The target was a copper amine oxidase N-terminal domain-containing protein. Its binding site consisted mostly of β-strands, drawn from the beginning of the chain and its C-terminal stretch.

Target sequence: MPATGKWYGQALLKALNKEIDWDTDAIKVMLCSSAYVPDQDNHVYLSSITNEVTGTGYTAGGQVLTAKTITYDAVNNKIILDAADITWPSATITARYAVLYVDTGNPATSPLLGYVDFGQDVSSTNGNFTIAWDAAGIFTITVG

Starting minibinder, 63 residues long: DISVEFPPGHIIIEDDDGNVTIRFFKDLSPSDYYVDPDGNVYVRVDDRWYRLDPNDGKYRRAD

In silico complex, binder last:
Amino acid sequence: MPATGKWYGQALLKALNKEIDWDTDAIKVMLCSSAYVPDQDNHVYLSSITNEVTGTGYTAGGQVLTAKTITYDAVNNKIILDAADITWPSATITARYAVLYVDTGNPATSPLLGYVDFGQDVSSTNGNFTIAWDAAGIFTITVG
Amino acid sequence: DISVEFPPGHIIIEDDDGNVTIRFFKDLSPSDYYVDPDGNVYVRVDDRWYRLDPNDGKYRRAD
Repeated sequence: MPATGKWYGQALLKALNKEIDWDTDAIKVMLCSSAYVPDQDNHVYLSSITNEVTGTGYTAGGQVLTAKTITYDAVNNKIILDAADITWPSATITARYAVLYVDTGNPATSPLLGYVDFGQDVSSTNGNFTIAWDAAGIFTITVG
Repeated sequence: DISVEFPPGHIIIEDDDGNVTIRFFKDLSPSDYYVDPDGNVYVRVDDRWYRLDPNDGKYRRAD
């Protein structure tokens, strides 16, 4: 199974400059259709994102991550970012990408963190659309 | 050296009621994969076995 998640190129820069605070900011997951073309280098803020999905059970902007944690694993020299799973209940939607971003209330200043490519269109039909993260965390930063 | 990593893999699980789950995982061991004598592919995630449907690339519960 190929790895499908990528950070946007400016995400770590924004984090180091206090624009992204994993555990205190409102971090949301937005779903995009297969018409979205990720640009790791040039997509920096939410205003760059196109082709958000529409459909029953989905509210524009996506859902906020809850139960967020950020920890350091000294044995493996990893910073681990985690959160609870996300469900859109009673949804009829088709999506290919999930985009993680900080919601500042202004798309022009809402920095992007990363995206996940599902590898194909994924559909729910009047049912739960769930993103279930691994128990070991959503993603990590390995230090040296 | 610094590297930033998203989950290395996922499966798409679908049921007959219109529900779908994209289930991400960091590590699966070789014992979490199985190919039966008929060539069906299975994966174990969260102690449950799922069978790959080769027609659409999605997994459905097999236990």

The binder's first strand paired with the target backbone at Thr140 and Thr142, while its third ran alongside target residues Asn128 to Asp134. All structures and binding effects here are model predictions, and experiments might show otherwise. Each round was made on, and compared with, the reference, meaning the best design so far. Residues belong to the binder unless marked as the target's.

Round 1 combined Phe24 to Pro with Lys26 to His, which I read as a predicted loss for binding. Phe24 had rested against target Val116, Phe118, Ile131 and Trp133. Proline, which lacks a backbone NH, gave up most of that contact and the strand pairing with target Ala132 and Asp134. This probably outweighed His26's new hydrogen bond to target Asp134.

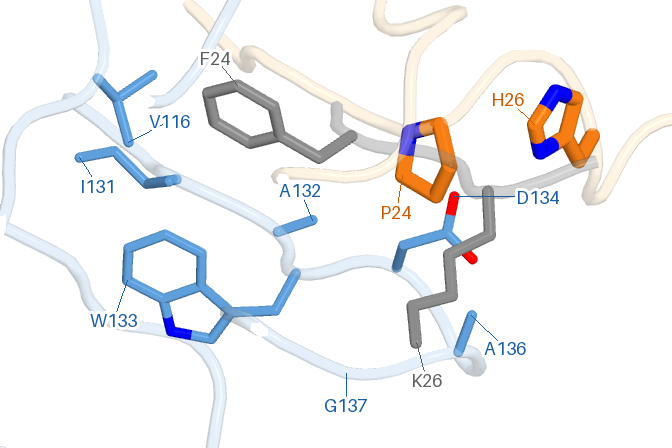
Phe24 to Pro and Lys26 to His near target Trp133 and Asp134, with old side chains gray, new ones orange and target residues blue. Here and below, any dashes link polar atoms that lie close in one sampled model; the text counts only contacts that most of the models share.

For round 2, Pro8 to Lys with Thr21 to Lys, expected binding was on par with the reference's. Lys8 only grazed target Ala3, and Lys21 kept its predecessor's contact with target Thr130 while adding Ala132. Neither was kept.

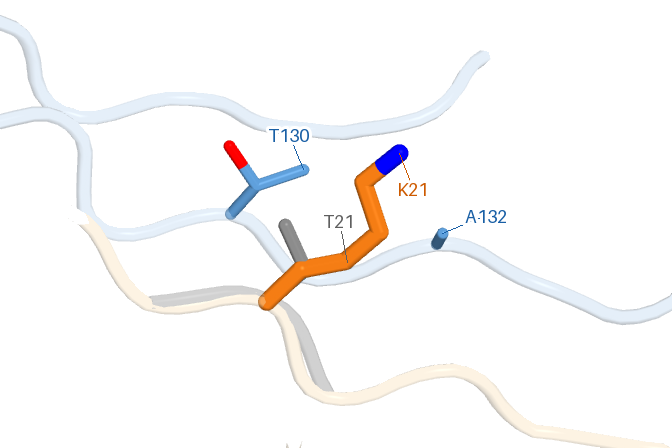
Thr21 to Lys beside target Thr130 and Ala132.

Round 3 brought Gly18 to Gln, Thr21 to Ile and Tyr59 to Ile; predicted affinity decreased. Gln18 added a hydrogen bond to the backbone of target Asn126, but His10 let go of target Phe118, and Ile12 of target Gln120. Those indirect losses may explain the drop.

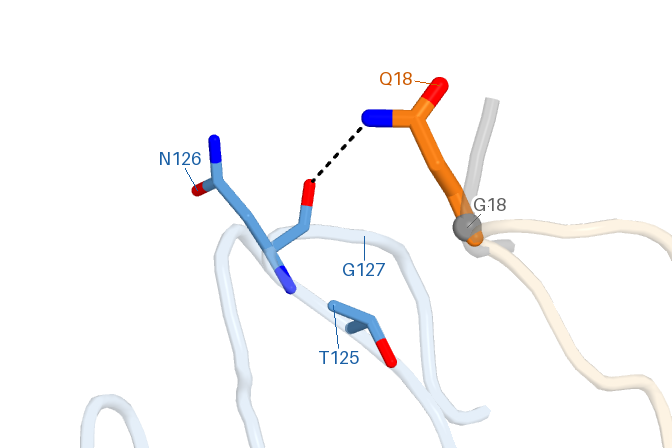
Gly18 to Gln beside target Thr125, Asn126 and Gly127.

Under round 4's Asp1 to Asn, Ser3 to His, Phe25 to Tyr and Tyr59 to Phe, the modelled interaction was disfavoured. Positions 1 and 3 retained their backbone hydrogen bonds, and only position 59's faint contact with target Met1 vanished. The contacts don't explain this result.

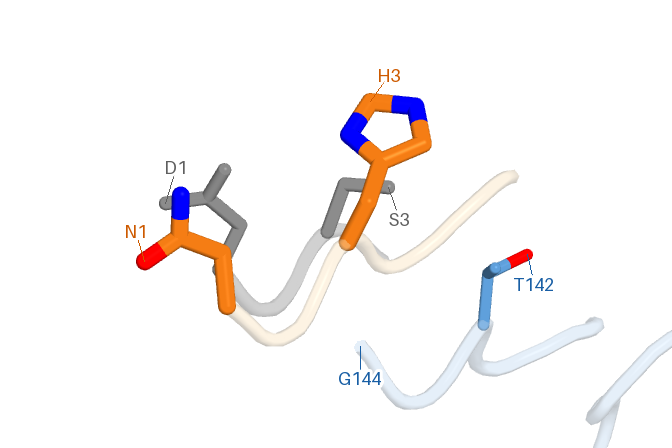
Asp1 to Asn and Ser3 to His near target Thr142 and Gly144.

When round 5 introduced Glu5 to Tyr and Phe6 to Ser, the computed complex was about as tight as before. Serine abandoned Phe6's broad contact with target residues including Trp7, Val116 and Phe139. Tyr5 settled against target Thr140 and may have compensated, though that is uncertain. The starting design remained the reference.

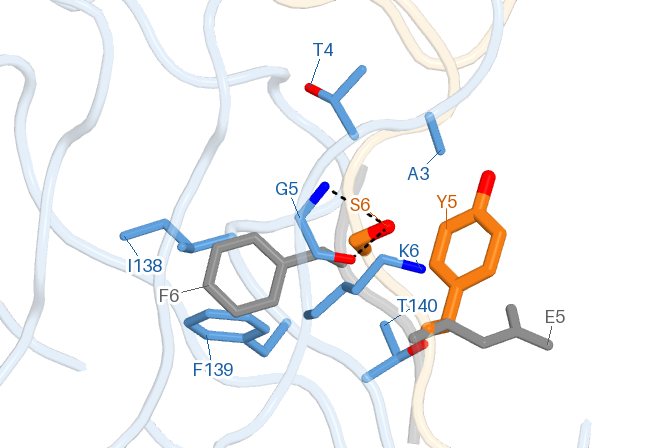
Phe6 to Ser and Glu5 to Tyr near target Ala3, Phe139 and Thr140.

Round 6, Gly9 to Tyr with Phe24 to Leu, was a predicted gain for binding. Tyr9 merely brushed target Thr4. Leu24 stayed against target Val116 and Trp133, reached Thr4 and still paired with Ala132, though it lost Phe24's other contacts. A smaller hydrophobic residue that preserves the strand may fit better, but neither substitution was tested alone. Both entered the reference.

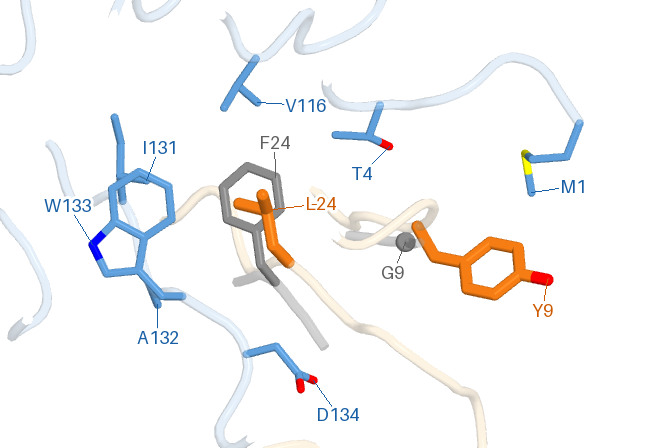
Phe24 to Leu and Gly9 to Tyr near target Thr4, Val116 and Trp133.

For round 7, Glu5 to Tyr with Pro7 to Leu, binding was expected to roughly match the reference's. Leu7 gained a backbone hydrogen bond to target Gly5 and nonpolar contact with target Trp133 and Ile138, while Tyr5 lost the pairing with target Thr140. The effects may have cancelled, and the reference stood.

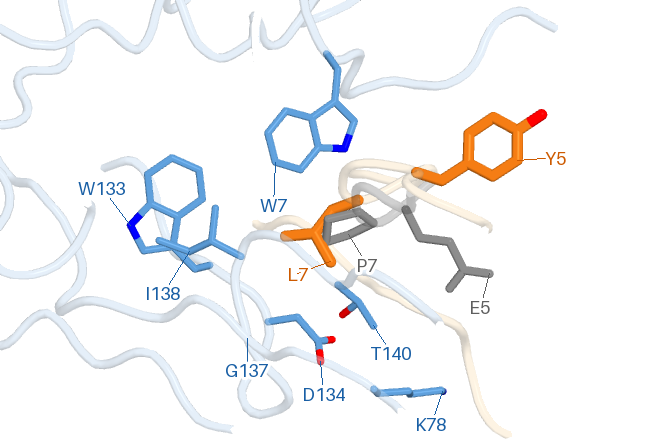
Pro7 to Leu and Glu5 to Tyr near target Trp133, Ile138 and Thr140.

Round 8 made Glu5 to Lys, Phe6 to Leu, Tyr9 to Gly and His10 to Met; computed affinity fell. The first strand lost its backbone bonds to target Thr140, Thr142 and Gly144. Methionine still touched target Phe118 but lacked histidine's hydrogen bonds to that residue's backbone and to target Thr4. Either loss could have mattered.

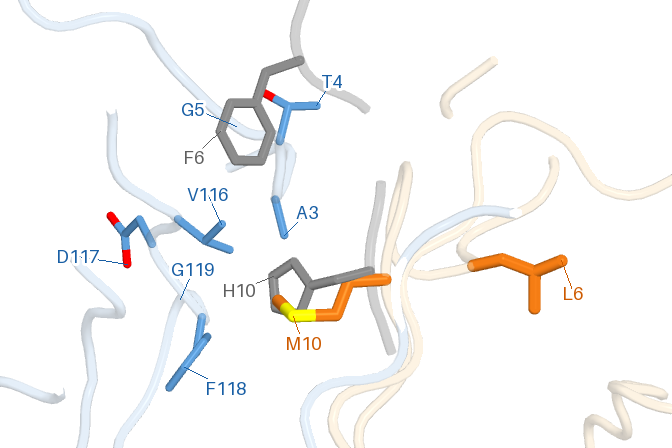
His10 to Met and Phe6 to Leu near target Thr4, Val116 and Phe118.

Under round 9's Tyr9 to Arg, His10 to Glu, Asn19 to Gln and Lys58 to His, the predicted interaction was strongly disfavoured. Glu10 only skimmed the target's N-terminus, leaving target Thr4 and Phe118. Ile13 replaced Ile12 against target Gln120 and Val122, suggesting that the second strand had slipped. Gln19's hydrogen bond to target Asn128 apparently could not compensate.

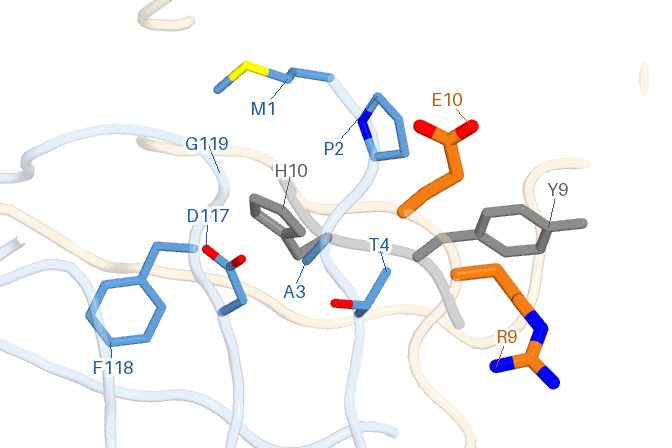
His10 to Glu and Tyr9 to Arg near target Ala3, Thr4 and Phe118.

When round 10 introduced Pro7 to Ala, Val20 to Ile and Lys26 to His, the modelled complex was tighter. Ala7, with the backbone NH that proline lacks, paired with target Gly5. Ile20 stayed against target Ser124 and Phe129. His26 removed a positive charge near target Lys78 and hydrogen-bonded to the target backbone at Gly137 and Ile138. Any of these might have helped, and all were carried forward.

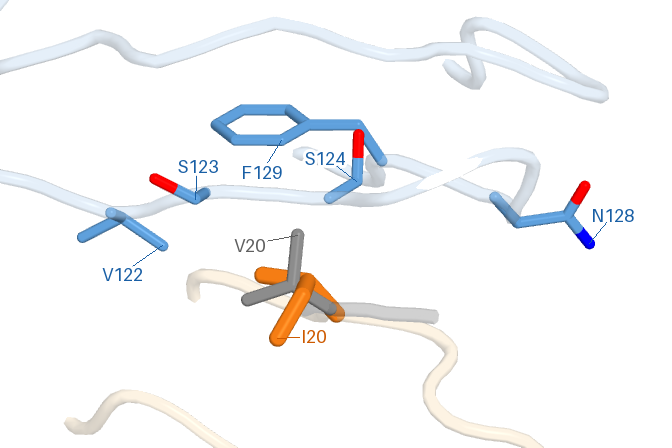
Val20 to Ile beside target Val122, Ser124 and Phe129.

Round 11 joined Pro8 to Asp, Phe25 to Tyr and Asp56 to Thr, for a large predicted loss. Positions 8 and 10 both lost hydrogen bonds to target Thr4, and position 56 lost its backbone bond to target Gln120. Tyr25, like Phe25, hardly met target Asp134, so the missing polar contacts offer the more visible explanation.

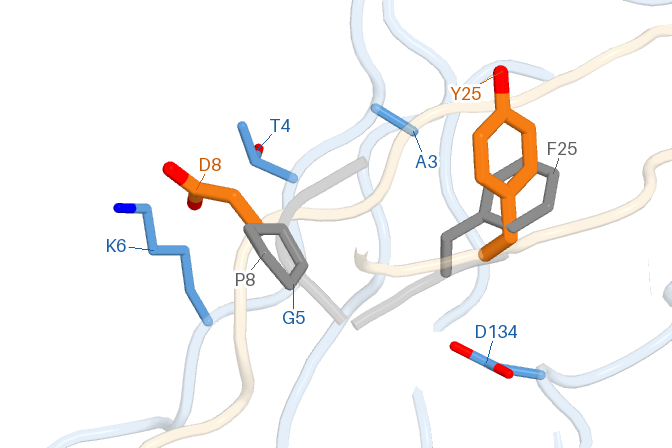
Pro8 to Asp and Phe25 to Tyr near target Thr4 and Asp134.

For round 12, with Pro8 to Asp, Asp16 to Glu, Asp27 to Gly and Tyr59 to Trp, expected binding was stronger than the reference's. This time Asp8 kept the backbone pairing with target Thr4, and Glu5 gained hydrogen bonds to target Thr140 and Thr142. The other new residues made no lasting target contact, although removing Asp27 may have eased repulsion from target Asp134. This variant became the reference.

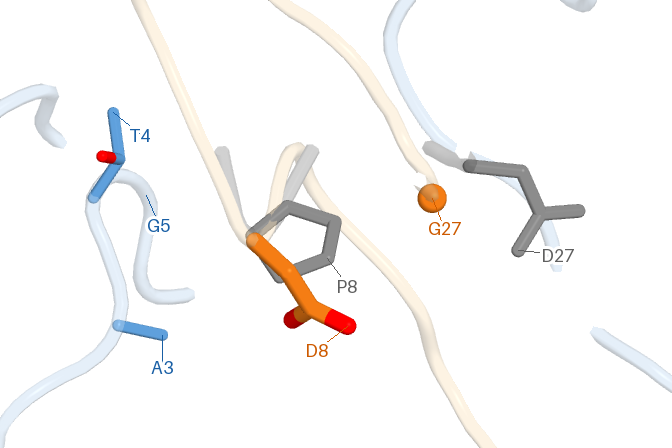
Pro8 to Asp and Asp27 to Gly, with target Ala3, Thr4 and Gly5.

Round 13 brought Asp1 to Ile, Ile2 to Val, Phe6 to Leu and Phe25 to Tyr; predicted affinity decreased. Ile1 lost the backbone bond to target Gly144, Leu6 fell short of target Leu100, Val116 and Trp133, and Glu5's side-chain hydrogen bonds disappeared. Since serine had been tolerated at position 6, I wouldn't blame the missing ring alone.

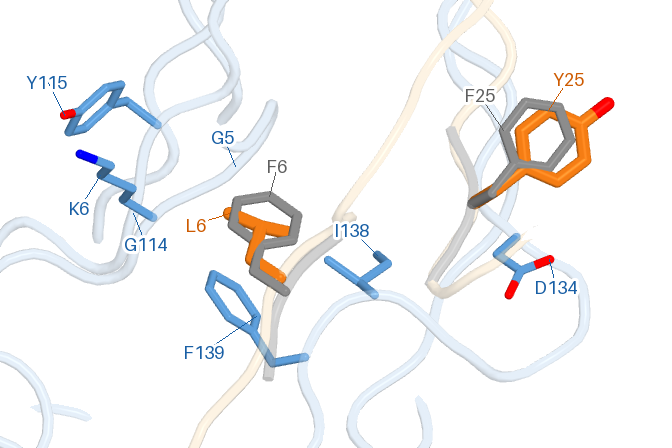
Phe6 to Leu and Phe25 to Tyr near target Gly114, Asp134 and Phe139.

Under round 14's Phe25 to Tyr, Leu28 to Met and Asp56 to Thr, the computed interaction was heavily disfavoured. Of the original residues, only Asp56 had made a firm contact, with target Gln120. The variant could not be placed reliably on the target, so its contacts offer no explanation.

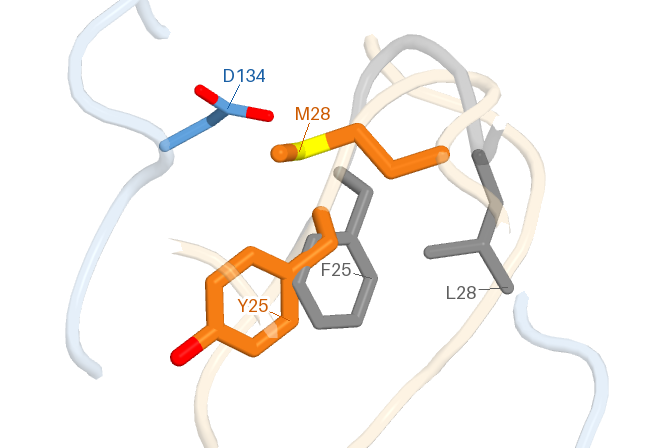
Phe25 to Tyr and Leu28 to Met, with target Asp134.

When round 15 introduced His10 to Leu, Leu24 to Tyr and Asp56 to Thr, the predicted complex was far weaker. Leu10 lay against target Phe118 without histidine's hydrogen bonds. Tyr24 bonded to the backbone of target Ile138 but left target Val116, and Thr56 lost the bond to target Gln120. Each could have contributed.

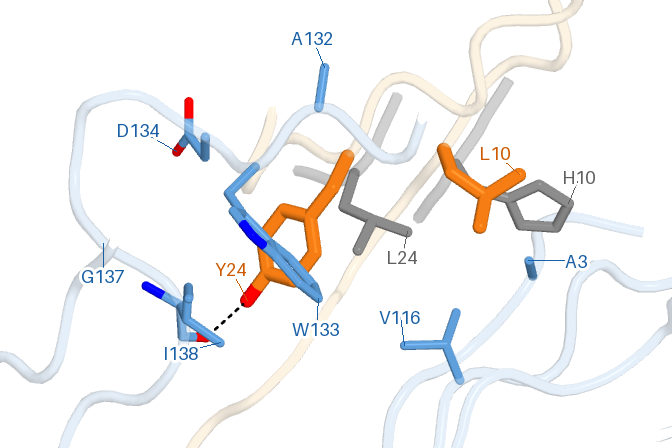
Leu24 to Tyr and His10 to Leu near target Val116, Trp133 and Ile138.

Round 16, Glu5 to Lys with Asp8 to Ile, was a modelled loss for binding. Both positions kept their backbone pairing, but Lys5 lacked glutamate's additional hydrogen bonds to target Trp7, Thr140 and Thr142. Lysine's charged side chain cannot accept bonds from threonine hydroxyls, which may account for the decline.

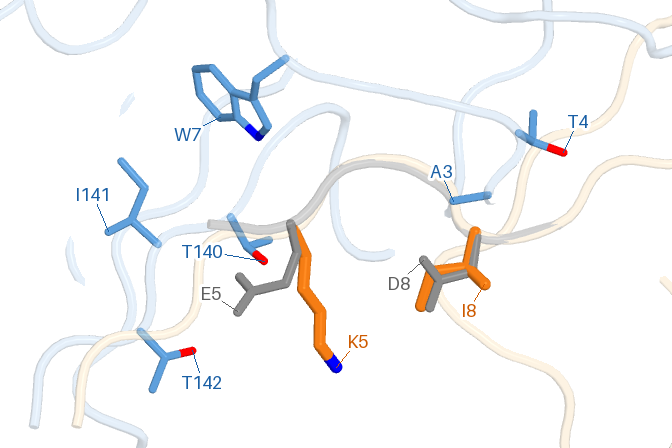
Glu5 to Lys and Asp8 to Ile near target Thr4, Thr140 and Thr142.

The best design overall came from round 12 and also carried the substitutions of rounds 6 and 10. It was predicted to bind far better than the start, with a confidently modelled interface.

Final sequence: DISVEFADYHIIIEDEDGNITIRLFHGLSPSDYYVDPDGNVYVRVDDRWYRLDPNDGKWRRAD

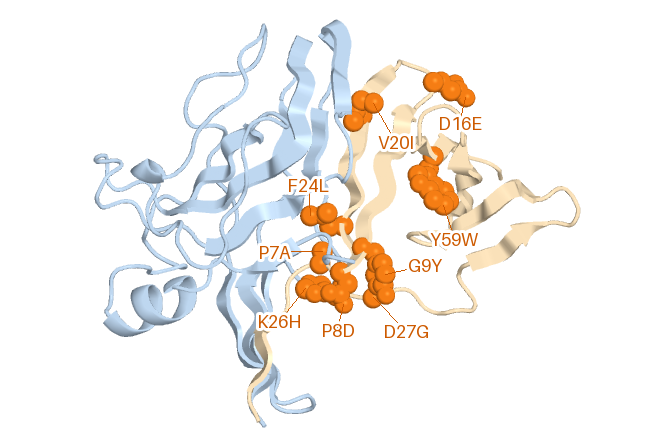
The final complex, with the target pale blue, the binder pale orange and side chains that differ from the start as orange spheres.

For this target, the predictions favour a binder built on backbone pairing: positions 1, 3 and 5 along target Thr140 to Gly144, positions 7 and 8 against target Gly5 and Thr4, and positions 20, 22 and 24 along target Asn128 to Asp134. In the best design, hydrophobic side chains at 4, 6, 12, 20, 22 and 24 covered the adjoining nonpolar surface, with leucine at 24, although the ring at 6 proved dispensable in one combination. The predictions also favour hydrogen-bonding side chains, namely histidine at 10, glutamate at 5 (where tyrosine was tolerated) and, in suitable company, histidine at 26.

They argue against proline or tyrosine at 24, lysine at 5 and replacing His10. Every variant with Phe25 to Tyr also fared worse, and every one with Asp56 to Thr far worse. All of these came bundled with other substitutions, so each warning is an inference from combinations.